# Designing a minibinder against a 2'-5' RNA ligase superfamily protein

The target is a 2'-5' RNA ligase superfamily protein from Pseudonocardiaceae.

Target sequence: MADALVCHFDDETESRLRELRKRLGEAGIDVPGERPGVTMARAGSIPAAARTALRGELELLSIPDLWLHTLGTLPGDERMLLLGAVVDTELLAVHSAVHDALAGKVKNPSAYYFPGAWIPYCALARGLDADQLARAFTALLPPEPVRAAVREISVVDTRTGDSEPLLAI

Starting binder: GLETVKDGDVTLALIEDENDLYLVFLMKKEDLYYFQYASTEPGKAFLYLKEITKEEYDEYLKFIEELNQ

Backbone model:
């Protein structure tokens, strides 16, 4: 069972991201059905004590808009098309505070989401082979950046899709 | 290794290294040219998409073709 801490966006942003996914579907690319979001942390478990610490920290933060600017992909076994978020000092400060609150309180944290390793992104499609990835890029070039207002930060059970909001803006 | 795939105006070159996995690809659409590279190596993690000139595109394409030997 795996938990993720996920930023979700306002209705306008979510509609824009789902529209991009719809264009991919029209190009023959299977797209995910779950809410689009940007993951700040993953672990095998984010238990109640960690969630309490996160709530306390998050309510003290000013959560910036995310600029989902960079159409791209990442190396790895699963090829995905994504929009990468612009990384600036304000975003990194929020991410660092999140990981400070989680430190020592979660089981099996994923190092891919640690400060220094984190690449913030919103996935548009996953599980692509190389031909599908090239087709997906072709469908969405030139890139159309999305300025995303964060509405909610939640712990999501990535197996079931169950969600617990920790911050609503 | 190197894997090259073309679809329309997009040329994708996947360059893999056991320790430093990089994804490098060139894109051309209409009169615009793009270069994307990324790394998930800890301490050097990045994702980058850059609009480039035709001259840069041609140089990168030549480099990729030389790697494909």
């Amino acid at each position: 069972m795996a938990d993720a801490l996920v930023c979700h966006f306002d209705d306008e942003t979510e509609s824009r991201l789902r529209e991009l996914r719809k264009r991919l579907g029209e190009a023959g690319i299977d797209v995910p059905g779950e809410r689009p979001g940007v993951t700040m942390a993953r672990a095998g478990s984010i238990p109640a004590a960690a969630r309490t610490a996160l709530r306390g920290e998050l309510e003290l933060l000013s959560i910036p808009d995310l600029w989902l600017h960079t159409l791209g992909t990442l190396p790895g076994d699963e090829r995905m098309l994504l929009l990468g978020a612009v990384v600036d000092t304000e975003l990194l400060a929020v991410h660092s505070a999140v990981h400070d609150a989680l430190a020592g309180k979660v089981k099996n944290p994923s190092a891919y989401y640690f400060p220094g390793a984190w690449i913030p992104y919103c996935a548009l499609a996953r599980g692509l082979d190389a031909d599908q990835l090239a087709r997906a890029f072709t469908a969405l070039l030139p890139p159309e950046p999305v300025r995303a207002a964060v509405r909610e930060i939640s712990v999501v059970d990535t197996r079931t899709g169950d969600s617990e909001p920790l911050l609503a803006i | 290794g190197l894997e090259t795939v073309k679809d329309g105006d997009v040329t994708l070159a996947l360059i893999e290294d056991e320790n430093d996995l990089y994804l490098v690809f060139l894109m051309k659409k209409e009169d615009l040219y793009y270069f994307q590279y990324a790394s998930t190596e800890p301490g050097k993690a990045f994702l980058y998409l850059k609009e480039i000139t035709k001259e840069e595109y041609d140089e990168y394409l030549k480099f990729i073709e030389e790697l494909n030997q």

Every structure and outcome here is a computed prediction, and none comes from a measurement.

1. V5T+L21M+F46L is expected to hurt. In the starting design, our first baseline, binder V5 rests against A130 and D131 on a target helix, while binder L21 and F46 only graze target P75 and I119. Threonine puts a hydroxyl where valine has a methyl, which may suit that packing less well. The variant has no reliable predicted placement, however, and any of the three substitutions could be responsible.

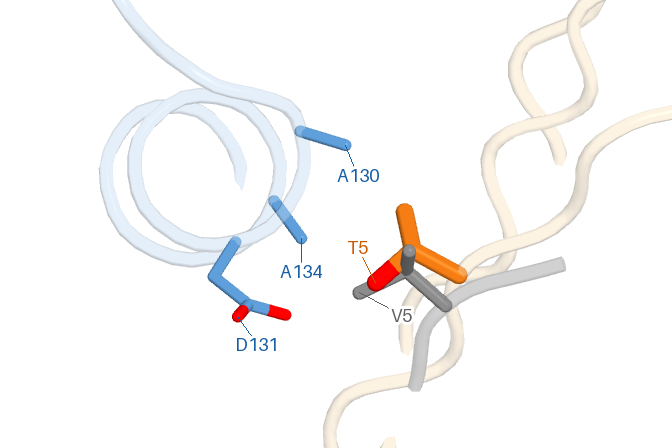
V5T overlaid on the baseline pose near target A130, D131 and A134, with the old side chain gray, the new one orange and target residues blue. In every panel, a dashed line is a polar contact in that particular model; the description keeps to bonds found in a majority of the models.

2. A45E is expected to hurt badly. Binder A45 sits in a loop, with its methyl against target A117 and I119. With glutamate there, the binder no longer docks convincingly. A long, negatively charged side chain is probably hard to accommodate beside these nonpolar residues, so alanine stays.

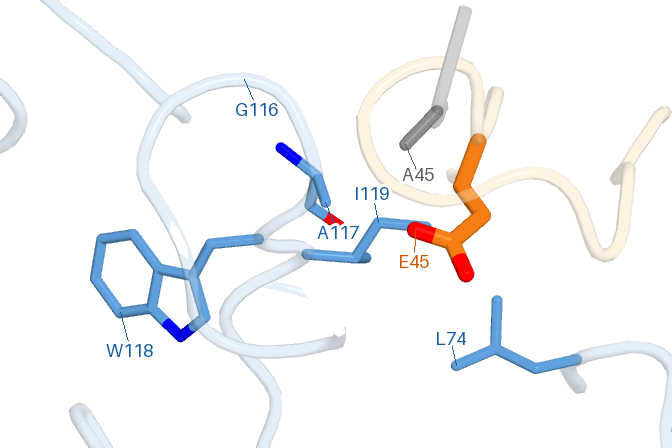
A45E overlaid on the baseline pose, beside target L74, G116, A117, W118 and I119.

3. T40R is expected to help. Threonine in this binder loop contacts only target P75. Arginine lies against target L74, P75 and Y112 and hydrogen bonds to the P75 backbone. Its reach is the likely advantage, since it offers a hydrocarbon stem for packing and a tip that donates hydrogen bonds. Elsewhere, binder M27 and K29 gain packing against target T138, while binder D7 loses its packing on target A134 and R135. This variant becomes the baseline.

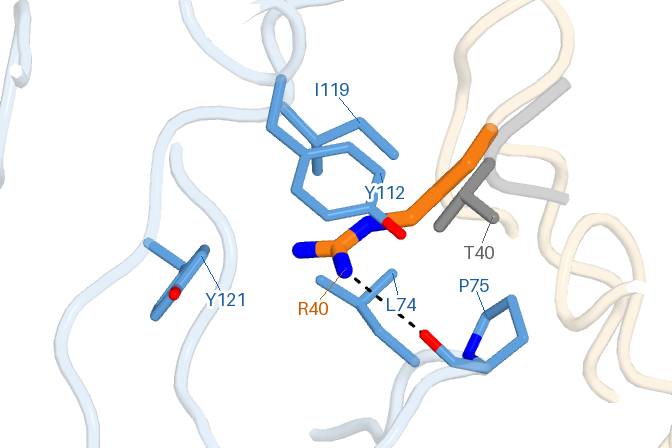
T40R among target L74, P75, Y112, I119 and Y121.

4. Little change is expected from L14W. Leucine, on the binder's second strand, leans on target R79, whereas tryptophan meets target A130 and L133. Meanwhile binder E3 loses both its salt bridge to target R79 and its contact with A130. The larger ring seems to trade one set of interactions for another, and the baseline keeps leucine.

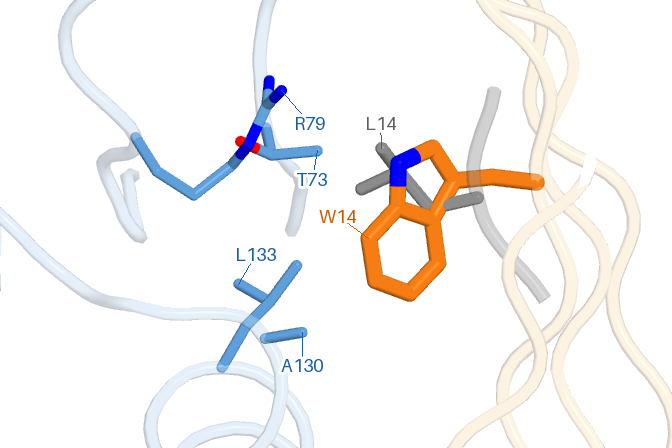
L14W with target T73, R79, A130 and L133.

5. E3V+D20M+P42S is expected to hurt a great deal. Valine cannot make binder E3's salt bridge to target R79. Binder D20 lies against target G76, close to the like charge of target D77, and binder P42 only brushes target G116. Methionine removes that possible repulsion, yet the variant finds no dependable pose. The missing salt bridge is a plausible cause, though the three effects cannot be separated.

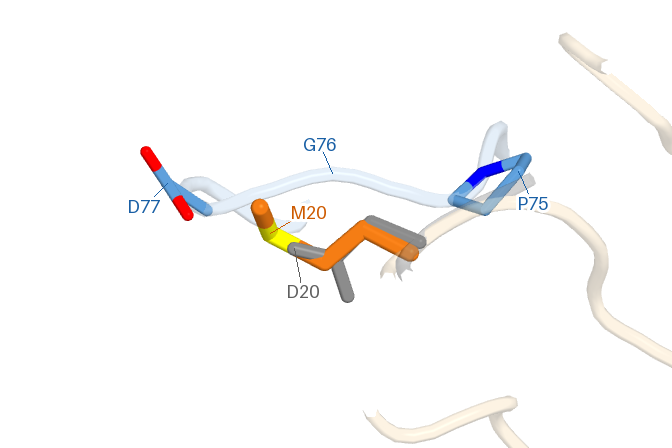
D20M near target P75, G76 and D77.

6. V10T+L21D is expected to be roughly neutral. Both strand positions are marginal before and after: binder residue 10 skims target T138, adding A134 as threonine, and binder residue 21 skims target P75. With so little hydrophobic contact to lose, polar side chains appear tolerable in this baseline. Neither is carried forward.

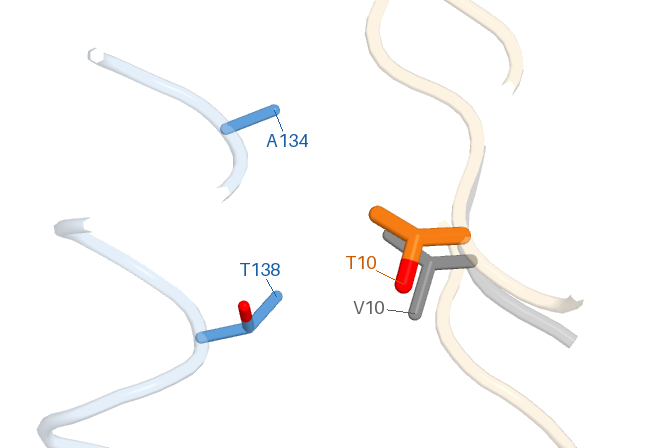
V10T beside target A134 and T138.

7. With E16Q, the prediction hardly moves. Binder E16 forms a salt bridge with target R79 and a hydrogen bond to the backbone of target G76. Uncharged glutamine gives up the salt bridge, but it keeps the hydrogen bond and adds packing against target P75, which may compensate. The baseline retains glutamate.

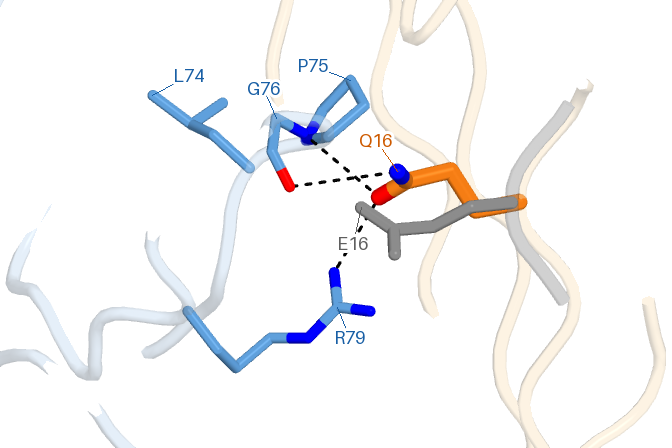
E16Q with target L74, P75, G76 and R79.

8. Together, A13T+D20N+Y48E are expected to help. Binder N20 still meets target G76, no longer sets a negative charge beside target D77, and gains a backbone hydrogen bond to target Y112. Binder residue 13 has no lasting target contact in either form, and binder E48 only just reaches target T70. Nearby, binder L47 and L49 gain packing on target I119 and F137, respectively. D20N has the most visible chemical rationale, but it is not tested alone. All three substitutions enter the baseline.

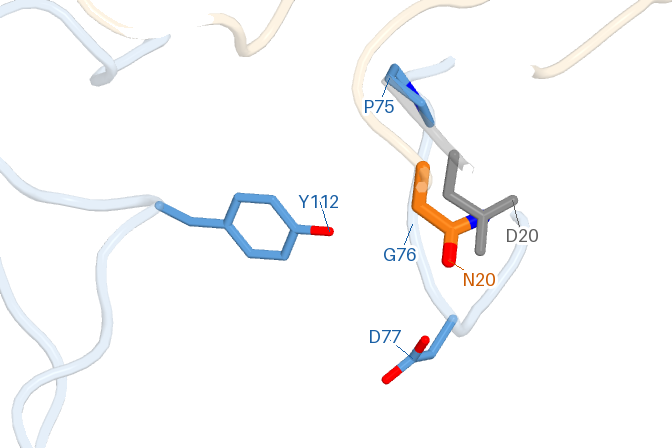
D20N near target P75, G76, D77 and Y112.

9. E16I+N20V is expected to hurt. In the baseline, binder E16 contacts target P75 and bonds to the G76 backbone, while binder N20 engages target G76 and Y112. Isoleucine manages only a glancing contact with target R79, and valine makes no consistent contact. These branched, nonpolar side chains seem poorly matched to a target loop that offers hydrogen-bonding partners. Binder D7 regains contacts along the target helix, but the pair is still set aside.

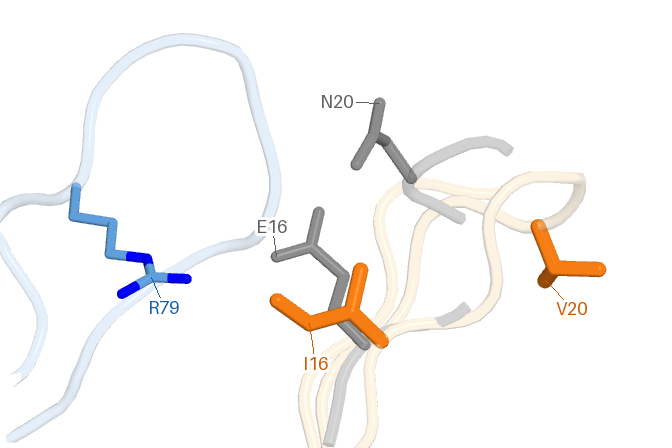
E16I and N20V with target R79, the old binder overlaid on the new pose.

10. The pair Y22M+S39Y is expected to hurt. Binder residues 22 and 39 remain on the fringes of target P75 and I119, respectively, so their own contacts do not explain the result. Among several shifts elsewhere, binder R40 loses its hydrogen bond to the target P75 backbone. That suggests an indirect disturbance, and the baseline is unchanged.

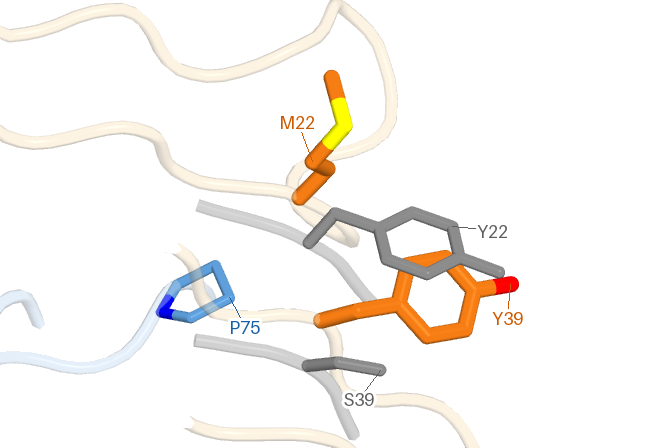
Y22M and S39Y with target P75.

11. A45S is expected to make little difference. Serine preserves alanine's packing against target A117 and I119 and adds a hydrogen bond to the backbone of target G116. A small polar group evidently fits here, though an extra hydrogen bond need not bring a net gain, perhaps because it replaces one with water. Serine is not adopted.

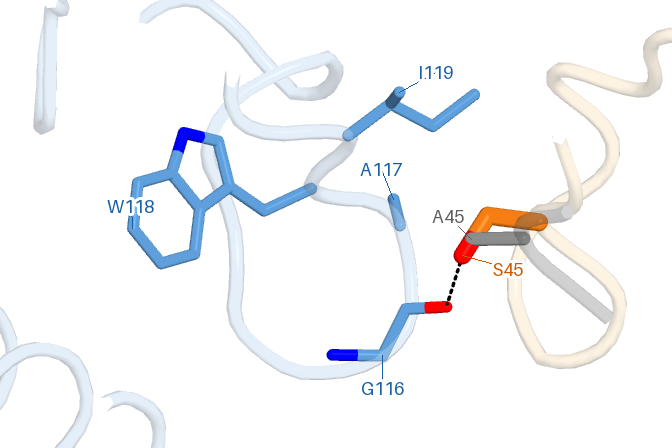
A45S beside target G116, A117, W118 and I119.

12. D7K+A45N is expected to help. Binder N45 keeps the packing on target A117 and I119 and hydrogen bonds to the backbone of target W118. Shorter than glutamate and uncharged, asparagine may reach that backbone without the same penalty. Binder D7 has no stable contact in the baseline, while lysine lightly touches target D131, where opposite charges could attract. Either substitution or both may supply the gain, and both join the baseline.

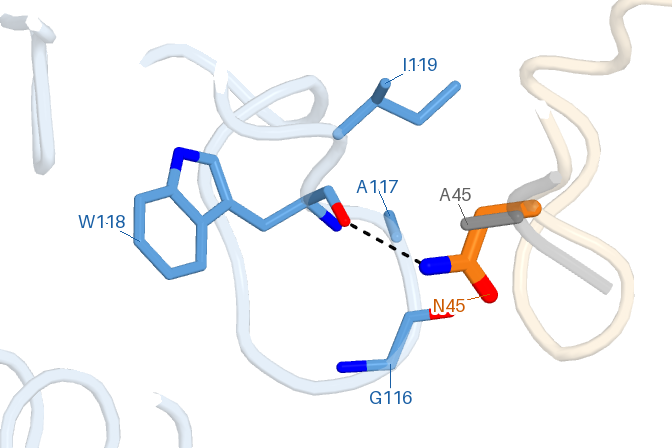
A45N beside target G116, A117, W118 and I119.

13. L14F is expected to hurt. Phenylalanine keeps leucine's contact with target R79 and extends to target A130, which binder E3 no longer contacts. Several other packing contacts also appear. Tryptophan cost E3 the same contact without a net penalty, so the contacts leave this outcome unexplained. Neither aromatic ring improves on leucine, which stays.

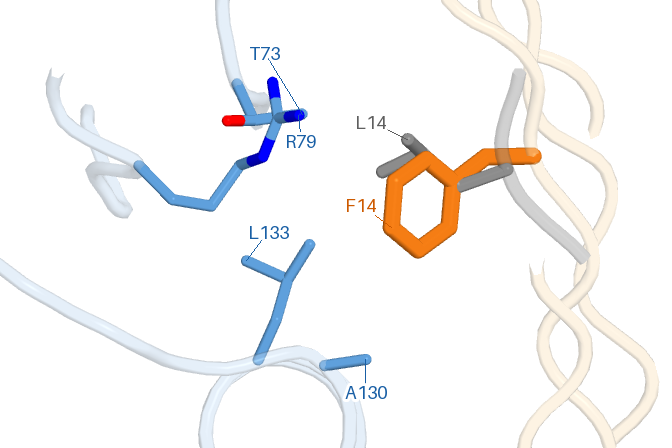
L14F with target T73, R79, A130 and L133.

14. S39E is expected to hurt severely. Serine on the binder's fourth strand just grazes target I119, and glutamate does little more, also skimming target P75. The larger changes lie elsewhere: binder E16 loses its hold on target P75 and G76, and binder R40 loses its bond to the P75 backbone. A bigger side chain may unsettle the fit against this target loop, an idea consistent with the variant containing S39Y. Serine remains.

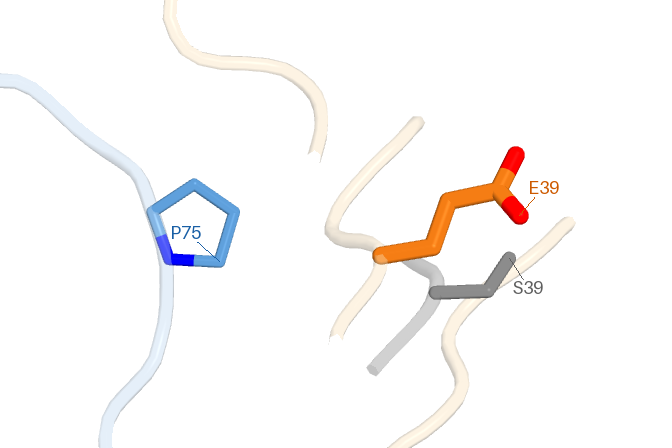
S39E near target P75.

15. Q36R is expected to hurt greatly. Binder Q36, also on the fourth strand, lies over target G72 and hydrogen bonds to the backbone of target L71 and T73. The arginine variant cannot be placed with confidence. Glutamine's amide can both donate and accept hydrogen bonds, whereas arginine's longer, charged side chain only donates, so it probably cannot match this target strand. The baseline keeps glutamine.

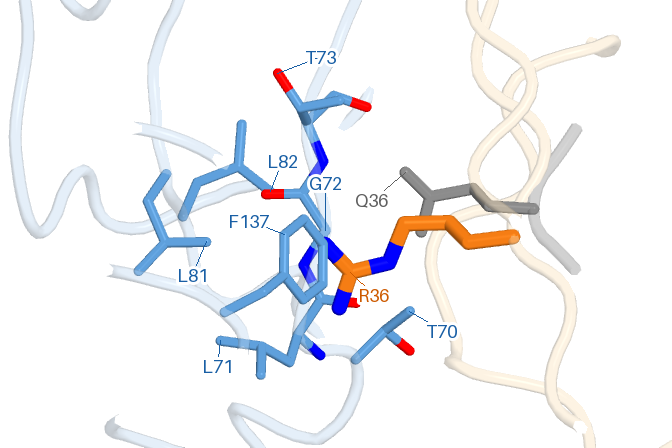
Q36R overlaid on the baseline pose, near target T70, L71, G72, T73 and F137.

16. M27D is expected to help. Methionine on the binder's third strand packs against target F137, T138 and L141, while aspartate scarcely reaches T138. Other packing appears: binder V5 on target A134, binder L12 on target F137, and binder L21 on target T73. Binder E16 and N20, however, lose their contacts with target G76. The shorter side chain may let the binder settle differently, but aspartate's own contacts do not account for the gain. The substitution is kept.

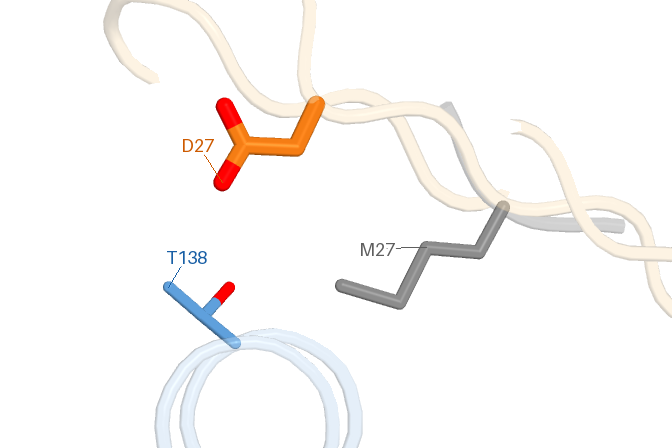
M27D near target T138, the old binder overlaid on the new pose.

The best design overall carries D7K+A13T+D20N+M27D+T40R+A45N+Y48E. It is predicted to be far better than the starting design, and its interface is modelled with confidence.

Final binder: GLETVKKGDVTLTLIEDENNLYLVFLDKKEDLYYFQYASREPGKNFLELKEITKEEYDEYLKFIEELNQ

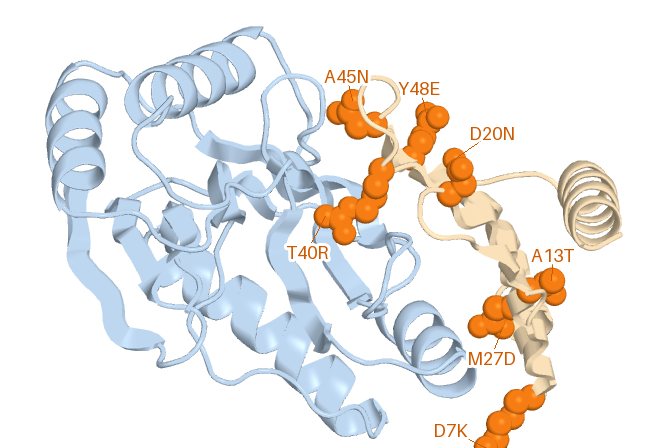
The final complex, with the target pale blue, the binder pale orange and side chains that differ from the start shown as orange spheres.

The predictions favor a binder that combines hydrophobic packing with hydrogen bonds to the target's backbone. Nonpolar binder residues V5, L12, L23 and F25, together with Y34, cover the target surface from A130 to L141. Binder L21 and A38 meet target T73 to P75, and binder L47 and L49 cover target T70, L71 and I119. Acidic binder E3 and E16 pair with target R79, although glutamine serves about as well at position 16.

For the backbone contacts, the predictions favor glutamine at binder position 36, facing target L71 and T73, and a compact, uncharged residue at 45, near where binder G43 bonds to target G116. They also favor the reach of arginine at binder position 40 and aspartate over methionine at 27. Asparagines at 20 and 45 belong to improved variants, though neither is tested alone.

The clearest things to avoid in the binder are arginine at 36 and glutamate at 39 or 45, followed by phenylalanine at 14. Nonpolar replacements at 3, 16 and 20 also look unfavorable, but that evidence comes only from combined substitutions.